Stepwise mutation of a minibinder against SUMO

The target was small ubiquitin-related modifier (SUMO), a protein that cells attach covalently to other proteins to regulate them. The site comprised an edge of its β-sheet, the adjoining sheet face and the helix alongside.

Target sequence: MSDQEAKPSTEDLGDKKEGEYIKLKVIGQDSSEIHFKVKMTTHLKKLKESYCQRQGVPMNSLRFLFEGQRIADNHTPKELGMEEEDVIEVYQEQTGGHSTF

Starting minibinder, 78 residues: PPSLLDRMEMLTIAEKTGNKIDLVLEIYVDGVKIAYYSLIEEVPGNPSDEDVRRVMEEQEEFFEKFVEEVKKELAALQ

The two are predicted to dock like this:
Amino acid sequence: MSDQEAKPSTEDLGDKKEGEYIKLKVIGQDSSEIHFKVKMTTHLKKLKESYCQRQGVPMNSLRFLFEGQRIADNHTPKELGMEEEDVIEVYQEQTGGHSTF
Amino acid sequence: PPSLLDRMEMLTIAEKTGNKIDLVLEIYVDGVKIAYYSLIEEVPGNPSDEDVRRVMEEQEEFFEKFVEEVKKELAALQ
């Protein structure tokens, strides 16, 4: 009461529920580390866009990998089996031999 | 069509830069950023991953209140 005016419902997360949010760490080649909190069912496109924007590079200049798997725009953490504190690695896209492959 | 609230998505970003942690909450509807809030917290020395986690947790209540205000605005448009 008291009003319980605001139950600060933020607890230490842990496994509150898989349907809520998880924290992911995105690590670039320059040792930059950016942390994201995203919903398990949200498409990771926004995460990739936000990272590219903060790095000042075009969306298609980087590739994002989770456990060696390339993350597509419509993938979600749930589909990829991501868990709290998982790591996404970022690499430069290949240049040069692009055209015929 | 689903309501605006059903189409709302959120993204929280935290980045270490020097002795600072830059924390941003972004709110989207239909892929368009409709609201955001950012803050910077200074941390003595070189911030660690634990410092980032702590800062994100410390700001969760404020971010939740901001989100609730945005939700009220979206609901009023229906």
């Amino acid at each position: 009461m008291s009003d319980q005016e605001a139950k600060p419902s933020t607890e230490d997360l842990g496994d509150k529920k898989e349907g809520e949010y998880i924290k992911l760490k995105v690590i670039g080649q320059d040792s930059s580390e950016i942390h994201f909190k995203v919903k398990m069912t949200t498409h990771l496109k926004k995460l990739k866009e936000s990272y590219c924007q903060r790095q000042g590079v075009p969306m298609n200049s980087l590739r994002f990998l989770f456990e060696g798997q390339r993350i597509a725009d419509n993938h979600t953490p749930k589909e990829l089996g991501m868990e709290e504190e998982d790591v996404i690695e970022v690499y430069q896209e290949q240049t040069g031999g692009h055209s015929t492959f | 069509p689903p309501s605006l609230l059903d189409r709302m998505e959120m993204l929280t970003i935290a980045e270490k830069t020097g002795n600072k942690i830059d924390l941003v909450l972004e709110i989207y509807v239909d892929g368009v950023k409709i609201a955001y809030y950012s803050l910077i917290e200074e941390v003595p020395g070189n911030p660690s991953d634990e410092d980032v986690r702590r800062v994100m947790e410390e700001q969760e209540e404020f971010f939740e209140k901001f989100v609730e205000e945005v939700k009220k605005e979206l609901a009023a448009l229906q």

All structures and binding outcomes described here were computed predictions, and none was measured experimentally.

In the starting model, the binder's first strand paired with the target backbone at H35 and K37, while its helix lay across target K23, K25 and H35. Each step mutated the working design, meaning the best design up to that point. Mutations always refer to binder residues.

1. I13→Q + K16→H changed two first-strand residues: I13 had rested against target F36 and R54, and K16 had formed a salt bridge with target E33. The pair was expected to hurt binding severely, and the binder could no longer be placed reliably. A polar amide may have suited the aromatic surface poorly, and mostly neutral histidine may have weakened the charge pair, but these effects were not separated.

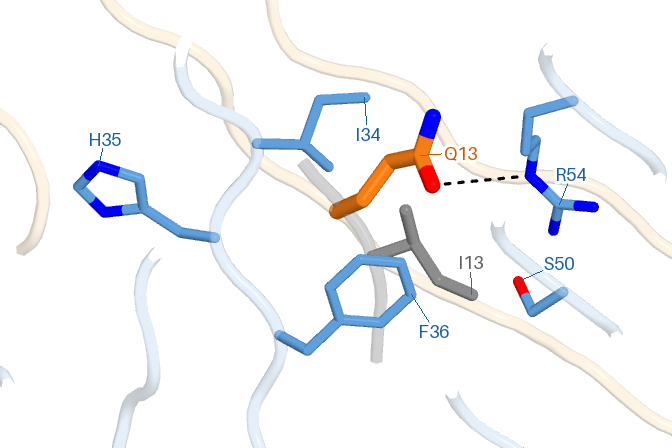
Binder I13→Q, with the old side chain in gray, the new one in orange and target residues, including F36 and R54, in blue. In every panel, a dashed line is a polar contact in that particular model; a bond that most other predictions lack is treated as absent in the text.

2. A14→G removed a methyl group from a first-strand residue whose backbone was hydrogen-bonded to that of target H35. Predicted binding was essentially unchanged, and the starting design was retained. Glycine made the same bond, which requires no side chain.

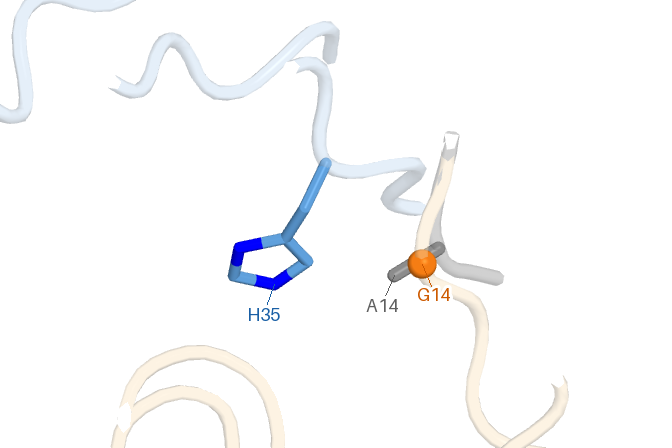
Binder A14→G beside target H35.

3. I13→M + D49→L altered both strand and helix. Binder I13 had touched target F36 and R54, while D49 had paired with target K25, contacted H35 and sat near the like-charged E33. Together the mutations were expected to hurt, and no dependable binding arrangement emerged. Losing either the β-branched strand residue or the salt bridge could have been responsible.

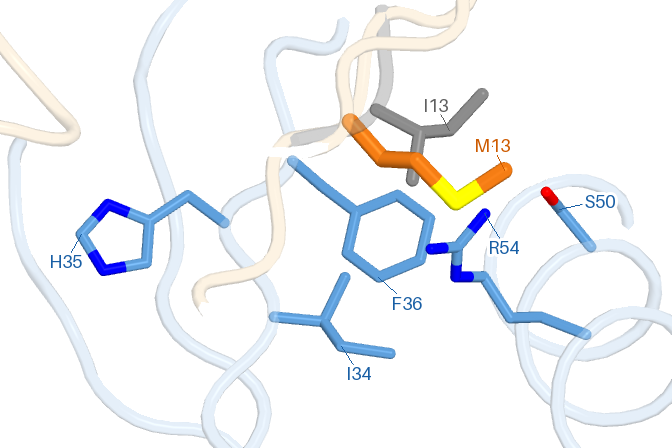
Binder I13→M among target I34, H35, F36, S50 and R54.

4. K65→R exchanged basic residues at a helix position with no persistent target contact. No appreciable effect on binding was expected, and the mutation was set aside. Arginine likewise stayed out of the interface, which probably explained the indifference.

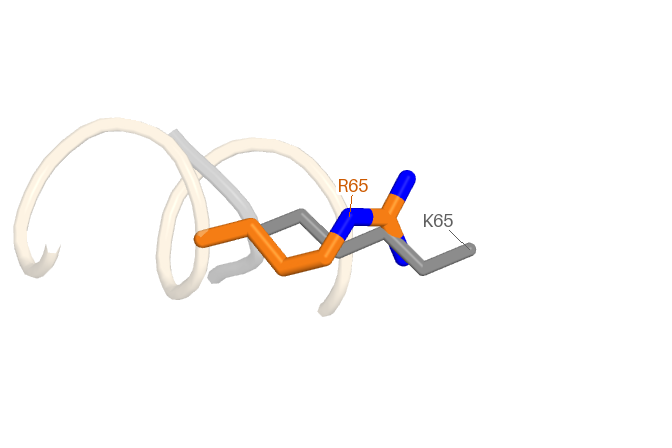
Binder K65→R, with no target residue near enough to show.

5. E60→D shortened a helix residue that had formed a salt bridge with target K37. The prediction stayed about level, so glutamate was kept. Aspartate still reached that lysine, suggesting that the pairing could accommodate either length.

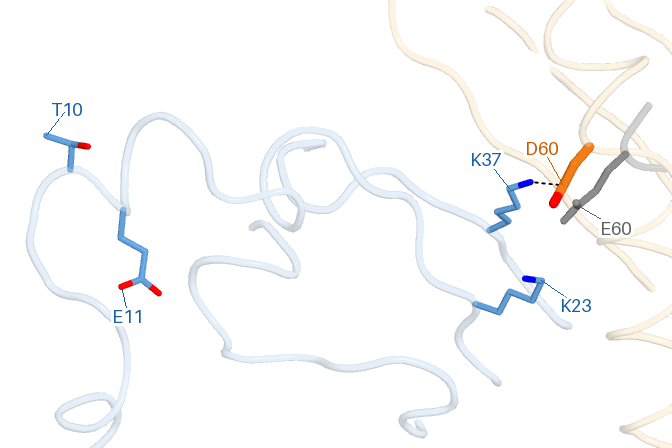
Binder E60→D with target T10, E11, K23 and K37.

6. D49→R reversed the charge of the helix residue that lay against target H35, between K25 and E33. It was expected neither to help nor to hurt, and was not adopted. Arginine bridged to target E33 but faced the positive K25, and binder K16 lost its own bridge to E33. Gains and losses on this mixed-charge patch may have cancelled.

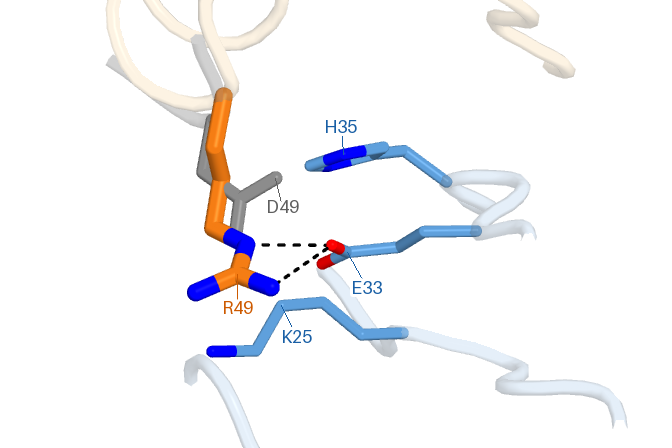
Binder D49→R with target K25, E33 and H35.

7. E57→D took one methylene from the helix residue paired with target K23. This was expected to help greatly, and the variant became the working design. The salt bridge persisted, while binder R53 gained close contact with target K23 and E85, and binder D49 with target K25. The shorter acid plausibly let the helix settle more snugly against the sheet.

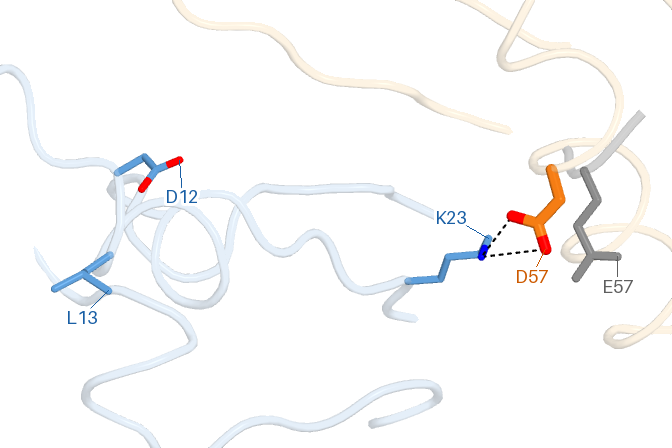
Binder E57→D with target D12, L13 and K23.

8. A14→G + Y37→R combined a mutation at the backbone partner of target H35 with one in the third strand, where binder Y37 had made no lasting target contact. The combination was expected to help, and both mutations joined D57 in the working design. G14 kept the backbone bond, and binder R37 remained outside the interface. Binder E9 gained a salt bridge to target K46, and D49 a hydrogen bond to target H35, whereas binder L11 and G31 lost contacts with target L47 and K46, respectively. A subtle readjustment seemed likely, but neither mutation could be credited alone, since glycine had been neutral in the starting design and Y37→R was not tested separately.

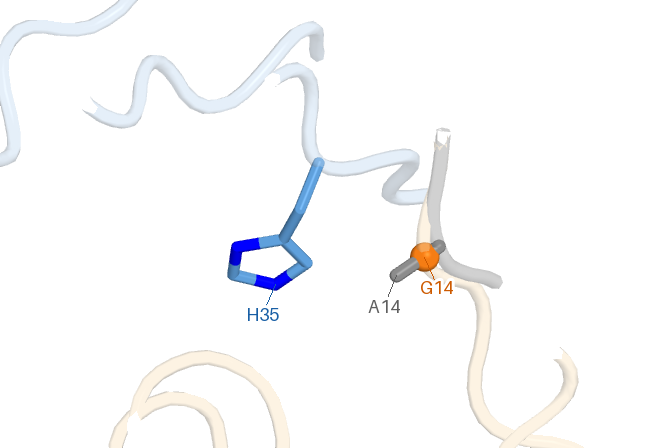
Binder A14→G next to target H35.

9. L11→Y + G14→Y put two aromatic rings on the first strand. Binder L11 had nestled against target F36, K46 and S50, and G14 had bonded to the target backbone at H35. The mutations were expected to hurt badly, and the modelled complex became uncertain. Either ring might have crowded the paired strands.

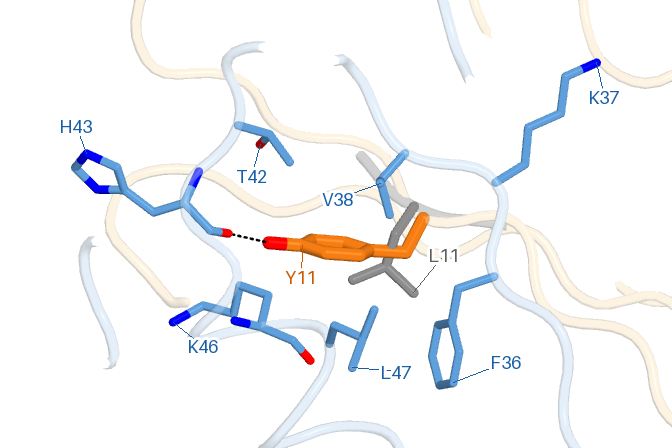
Binder L11→Y with nearby target residues, including F36, V38, K46 and L47.

10. D49→E + M56→Y enlarged two helix residues, the first previously engaged with target K25 and H35, the second with target K23, H35 and K37. Binding was expected to suffer heavily. E49 kept the salt bridge but lacked the hydrogen bond to target H35 and approached the acidic target E85. Y56 touched only target K37, and binder R53 lost its packing against target K23 and E85. The added bulk may have unsettled the helix, although this step could not apportion the effect.

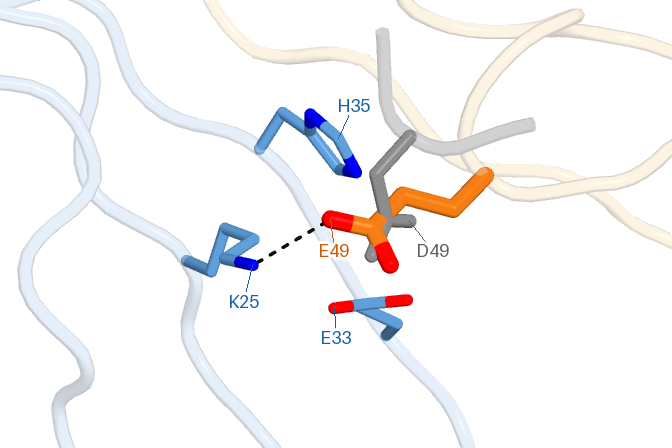
Binder D49→E with target K25, E33 and H35.

11. E60→Q neutralized the helix residue that had paired with target K37 near the acidic E18. The mutation was expected to hurt. Glutamine only grazed target K37, and the bridge between binder K16 and target E33 disappeared. Because aspartate had been tolerated, the negative charge appeared to matter more than any relief of repulsion from target E18.

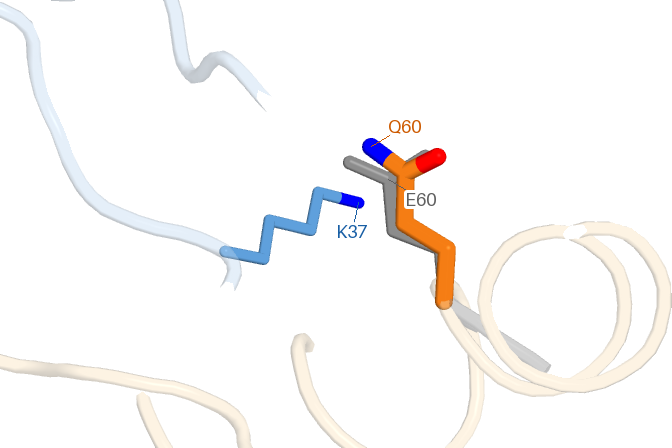
Binder E60→Q beside target K37.

12. G14→L + K33→Q replaced the backbone partner of target H35 and a third-strand lysine that had hydrogen-bonded to target Q53. The two were expected to hurt considerably. L14 kept the backbone bond and pressed against target H35, which lost its contacts with binder D49, while binder Q33 had no stable partner on the target. Leucine may have displaced the aspartate from the histidine, but the missing lysine contact could also have contributed.

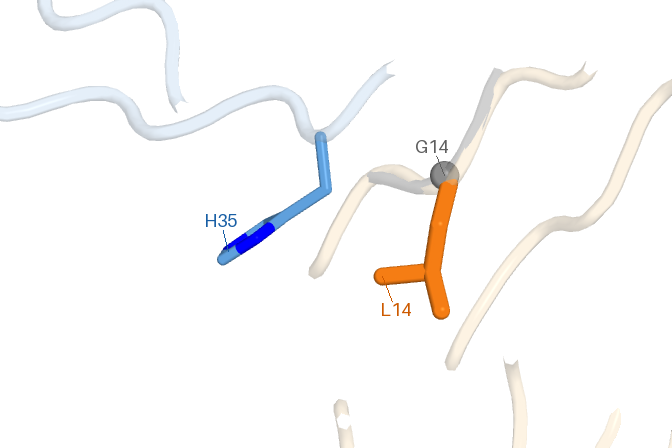
Binder G14→L near target H35, with the old binder overlaid on the new pose.

13. D49→E, now alone, lengthened the helix acid that had contacted target K25 and H35. It was expected to hurt binding. Glutamate held no consistent target contact, and binder V52 and R53 lost their packing against target H35 and K23, respectively. New contacts from binder E9 and M10 evidently did not compensate. Length alone was an unlikely explanation, given the earlier tolerance of arginine, so the placement of the carboxylate probably mattered.

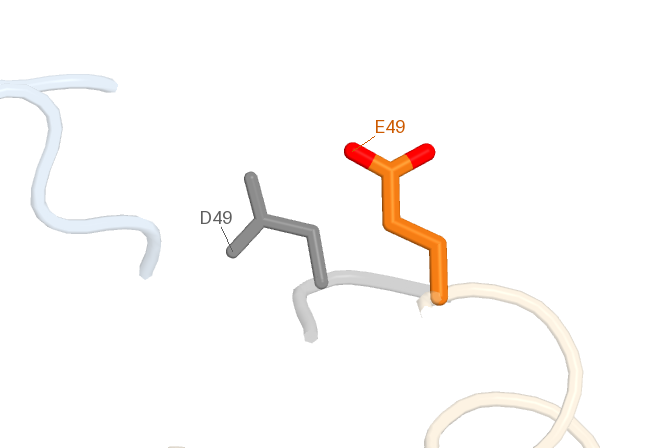
Binder D49→E, with the old binder overlaid on the new pose and no target residue close enough to draw.

14. M56→Y by itself placed a ring in the helix where methionine had lain across target K23, H35 and K37. This was enough to hurt predicted binding severely. Tyrosine touched all three and added a hydrogen bond to the backbone of target H35, but binder D49 lost its hydrogen bond to that histidine, and binder R53 its contact with target K23. The rigid ring seemingly fitted at its neighbors' expense.

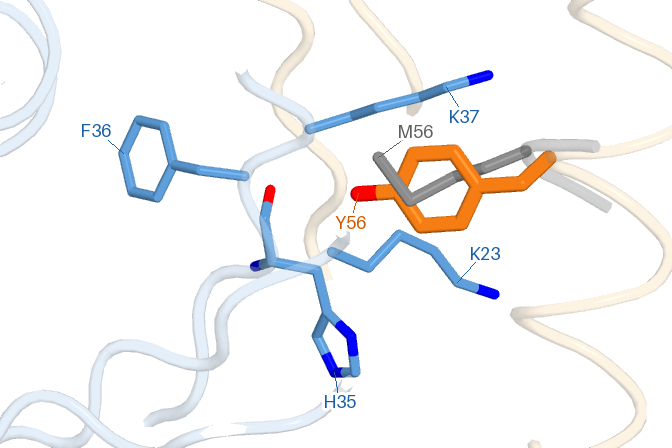
Binder M56→Y with target K23, H35, F36 and K37.

15. I13→K + E64→N introduced a charge at the strand position facing target F36 and R54, and removed one from a helix position without a regular target partner. The pair was expected to hurt greatly, and no trustworthy pose was obtained. Lysine beside target R54 was the likelier cause, consistent with the other losses on replacing binder I13, although each of those variants also carried a second mutation.

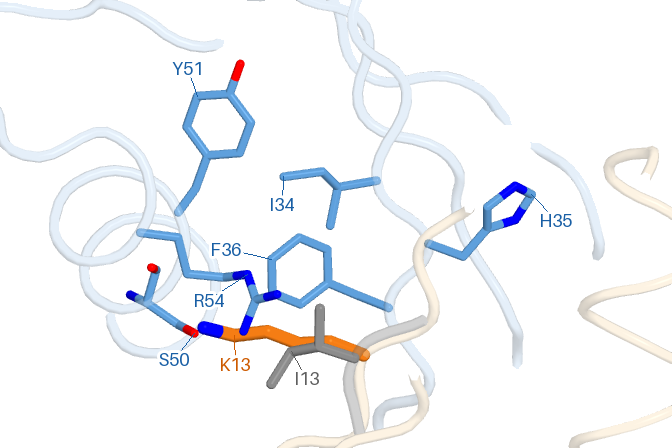
Binder I13→K overlaid on the earlier design's pose, with target residues including F36, Y51 and R54.

16. G14→D added an acidic side chain where only the backbone had bonded to target H35. It was expected to hurt binding sharply. Aspartate retained that bond and made further contacts with the histidine, but the binder shifted, breaking the salt bridges from its K16 and D49 to target E33 and K25. As with leucine, a side chain larger than alanine's appeared to compete for space around target H35.

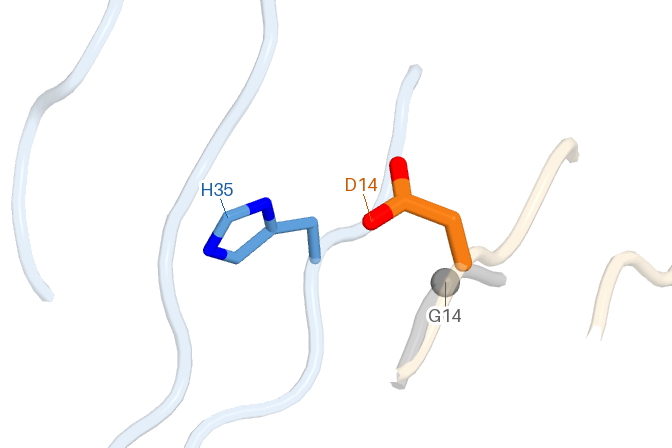
Binder G14→D beside target H35.

17. M56→R put a positive charge on the helix residue that had spanned target K23, H35 and K37. Predicted binding was badly hurt. The binder moved, arginine found no steady partner, and the bridges to target E33 and K25 were lost. Repulsion from the flanking target lysines, along with the loss of methionine's nonpolar packing, offered a plausible explanation.

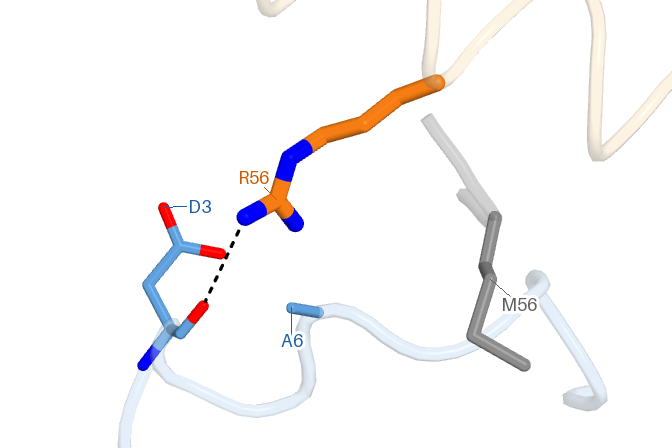
Binder M56→R with target D3 and A6, the old binder overlaid on the new pose.

18. E60→D again shortened the acid paired with target K37 near E18, this time in the updated working design. Little difference in binding was expected, and glutamate stayed. D60 preserved the salt bridge, and binder D57 also reached target K37 without evident benefit. Charge again seemed more important than length here.

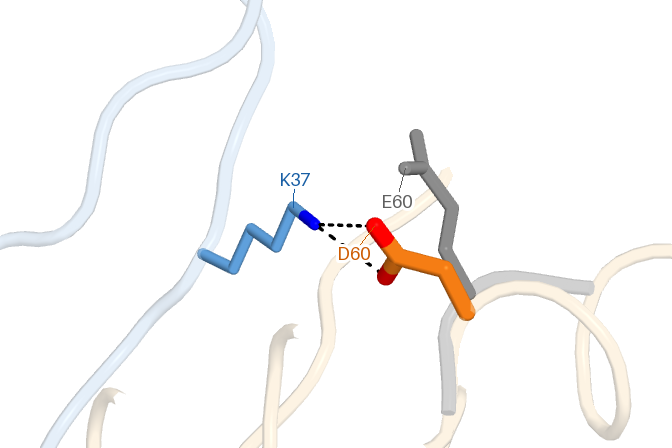
Binder E60→D next to target K37.

The best design overall was that of step 8, carrying A14→G + Y37→R + E57→D. It was predicted to bind far better than the starting design, and its interface was modelled with confidence.

Final sequence: PPSLLDRMEMLTIGEKTGNKIDLVLEIYVDGVKIAYRSLIEEVPGNPSDEDVRRVMDEQEEFFEKFVEEVKKELAALQ

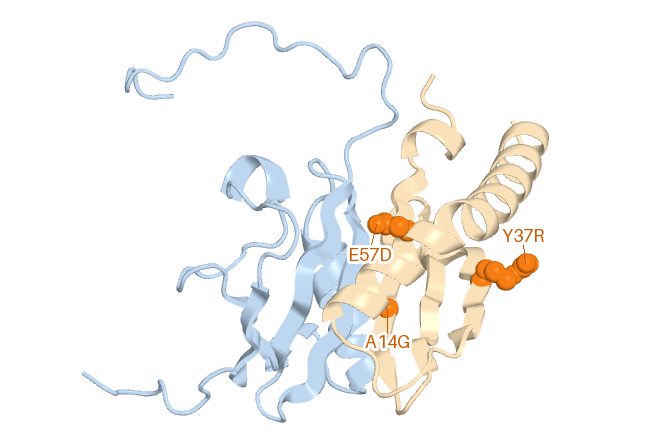
The final complex, with the target in pale blue, the binder in pale orange and side chains differing from the start as orange spheres.

For this target, the predictions favored a binder strand that extended the target sheet through backbone bonds at binder positions 12 and 14. Aliphatic L11 and I13 covered target F36, and every variant replacing them fared worse, although none isolated the replacement. Position 14 suited glycine or alanine, whereas aspartate, and paired mutations containing leucine or tyrosine, were strongly disfavored. Around this core, binder E9, E15 and K16 complemented target K46, R54 and E33.

On the binder helix, the predictions favored flexible, nonpolar methionine at 56, surrounded by acids facing the target's lysines. Aspartate at 57, opposite target K23, gave the clearest gain. Aspartate was also preferred to glutamate at 49, opposite target K25, while either acid served at 60, opposite target K37. The models argued against tyrosine or arginine at 56, against neutralizing 60, and against gaining contacts with target H35 at the cost of those already around it.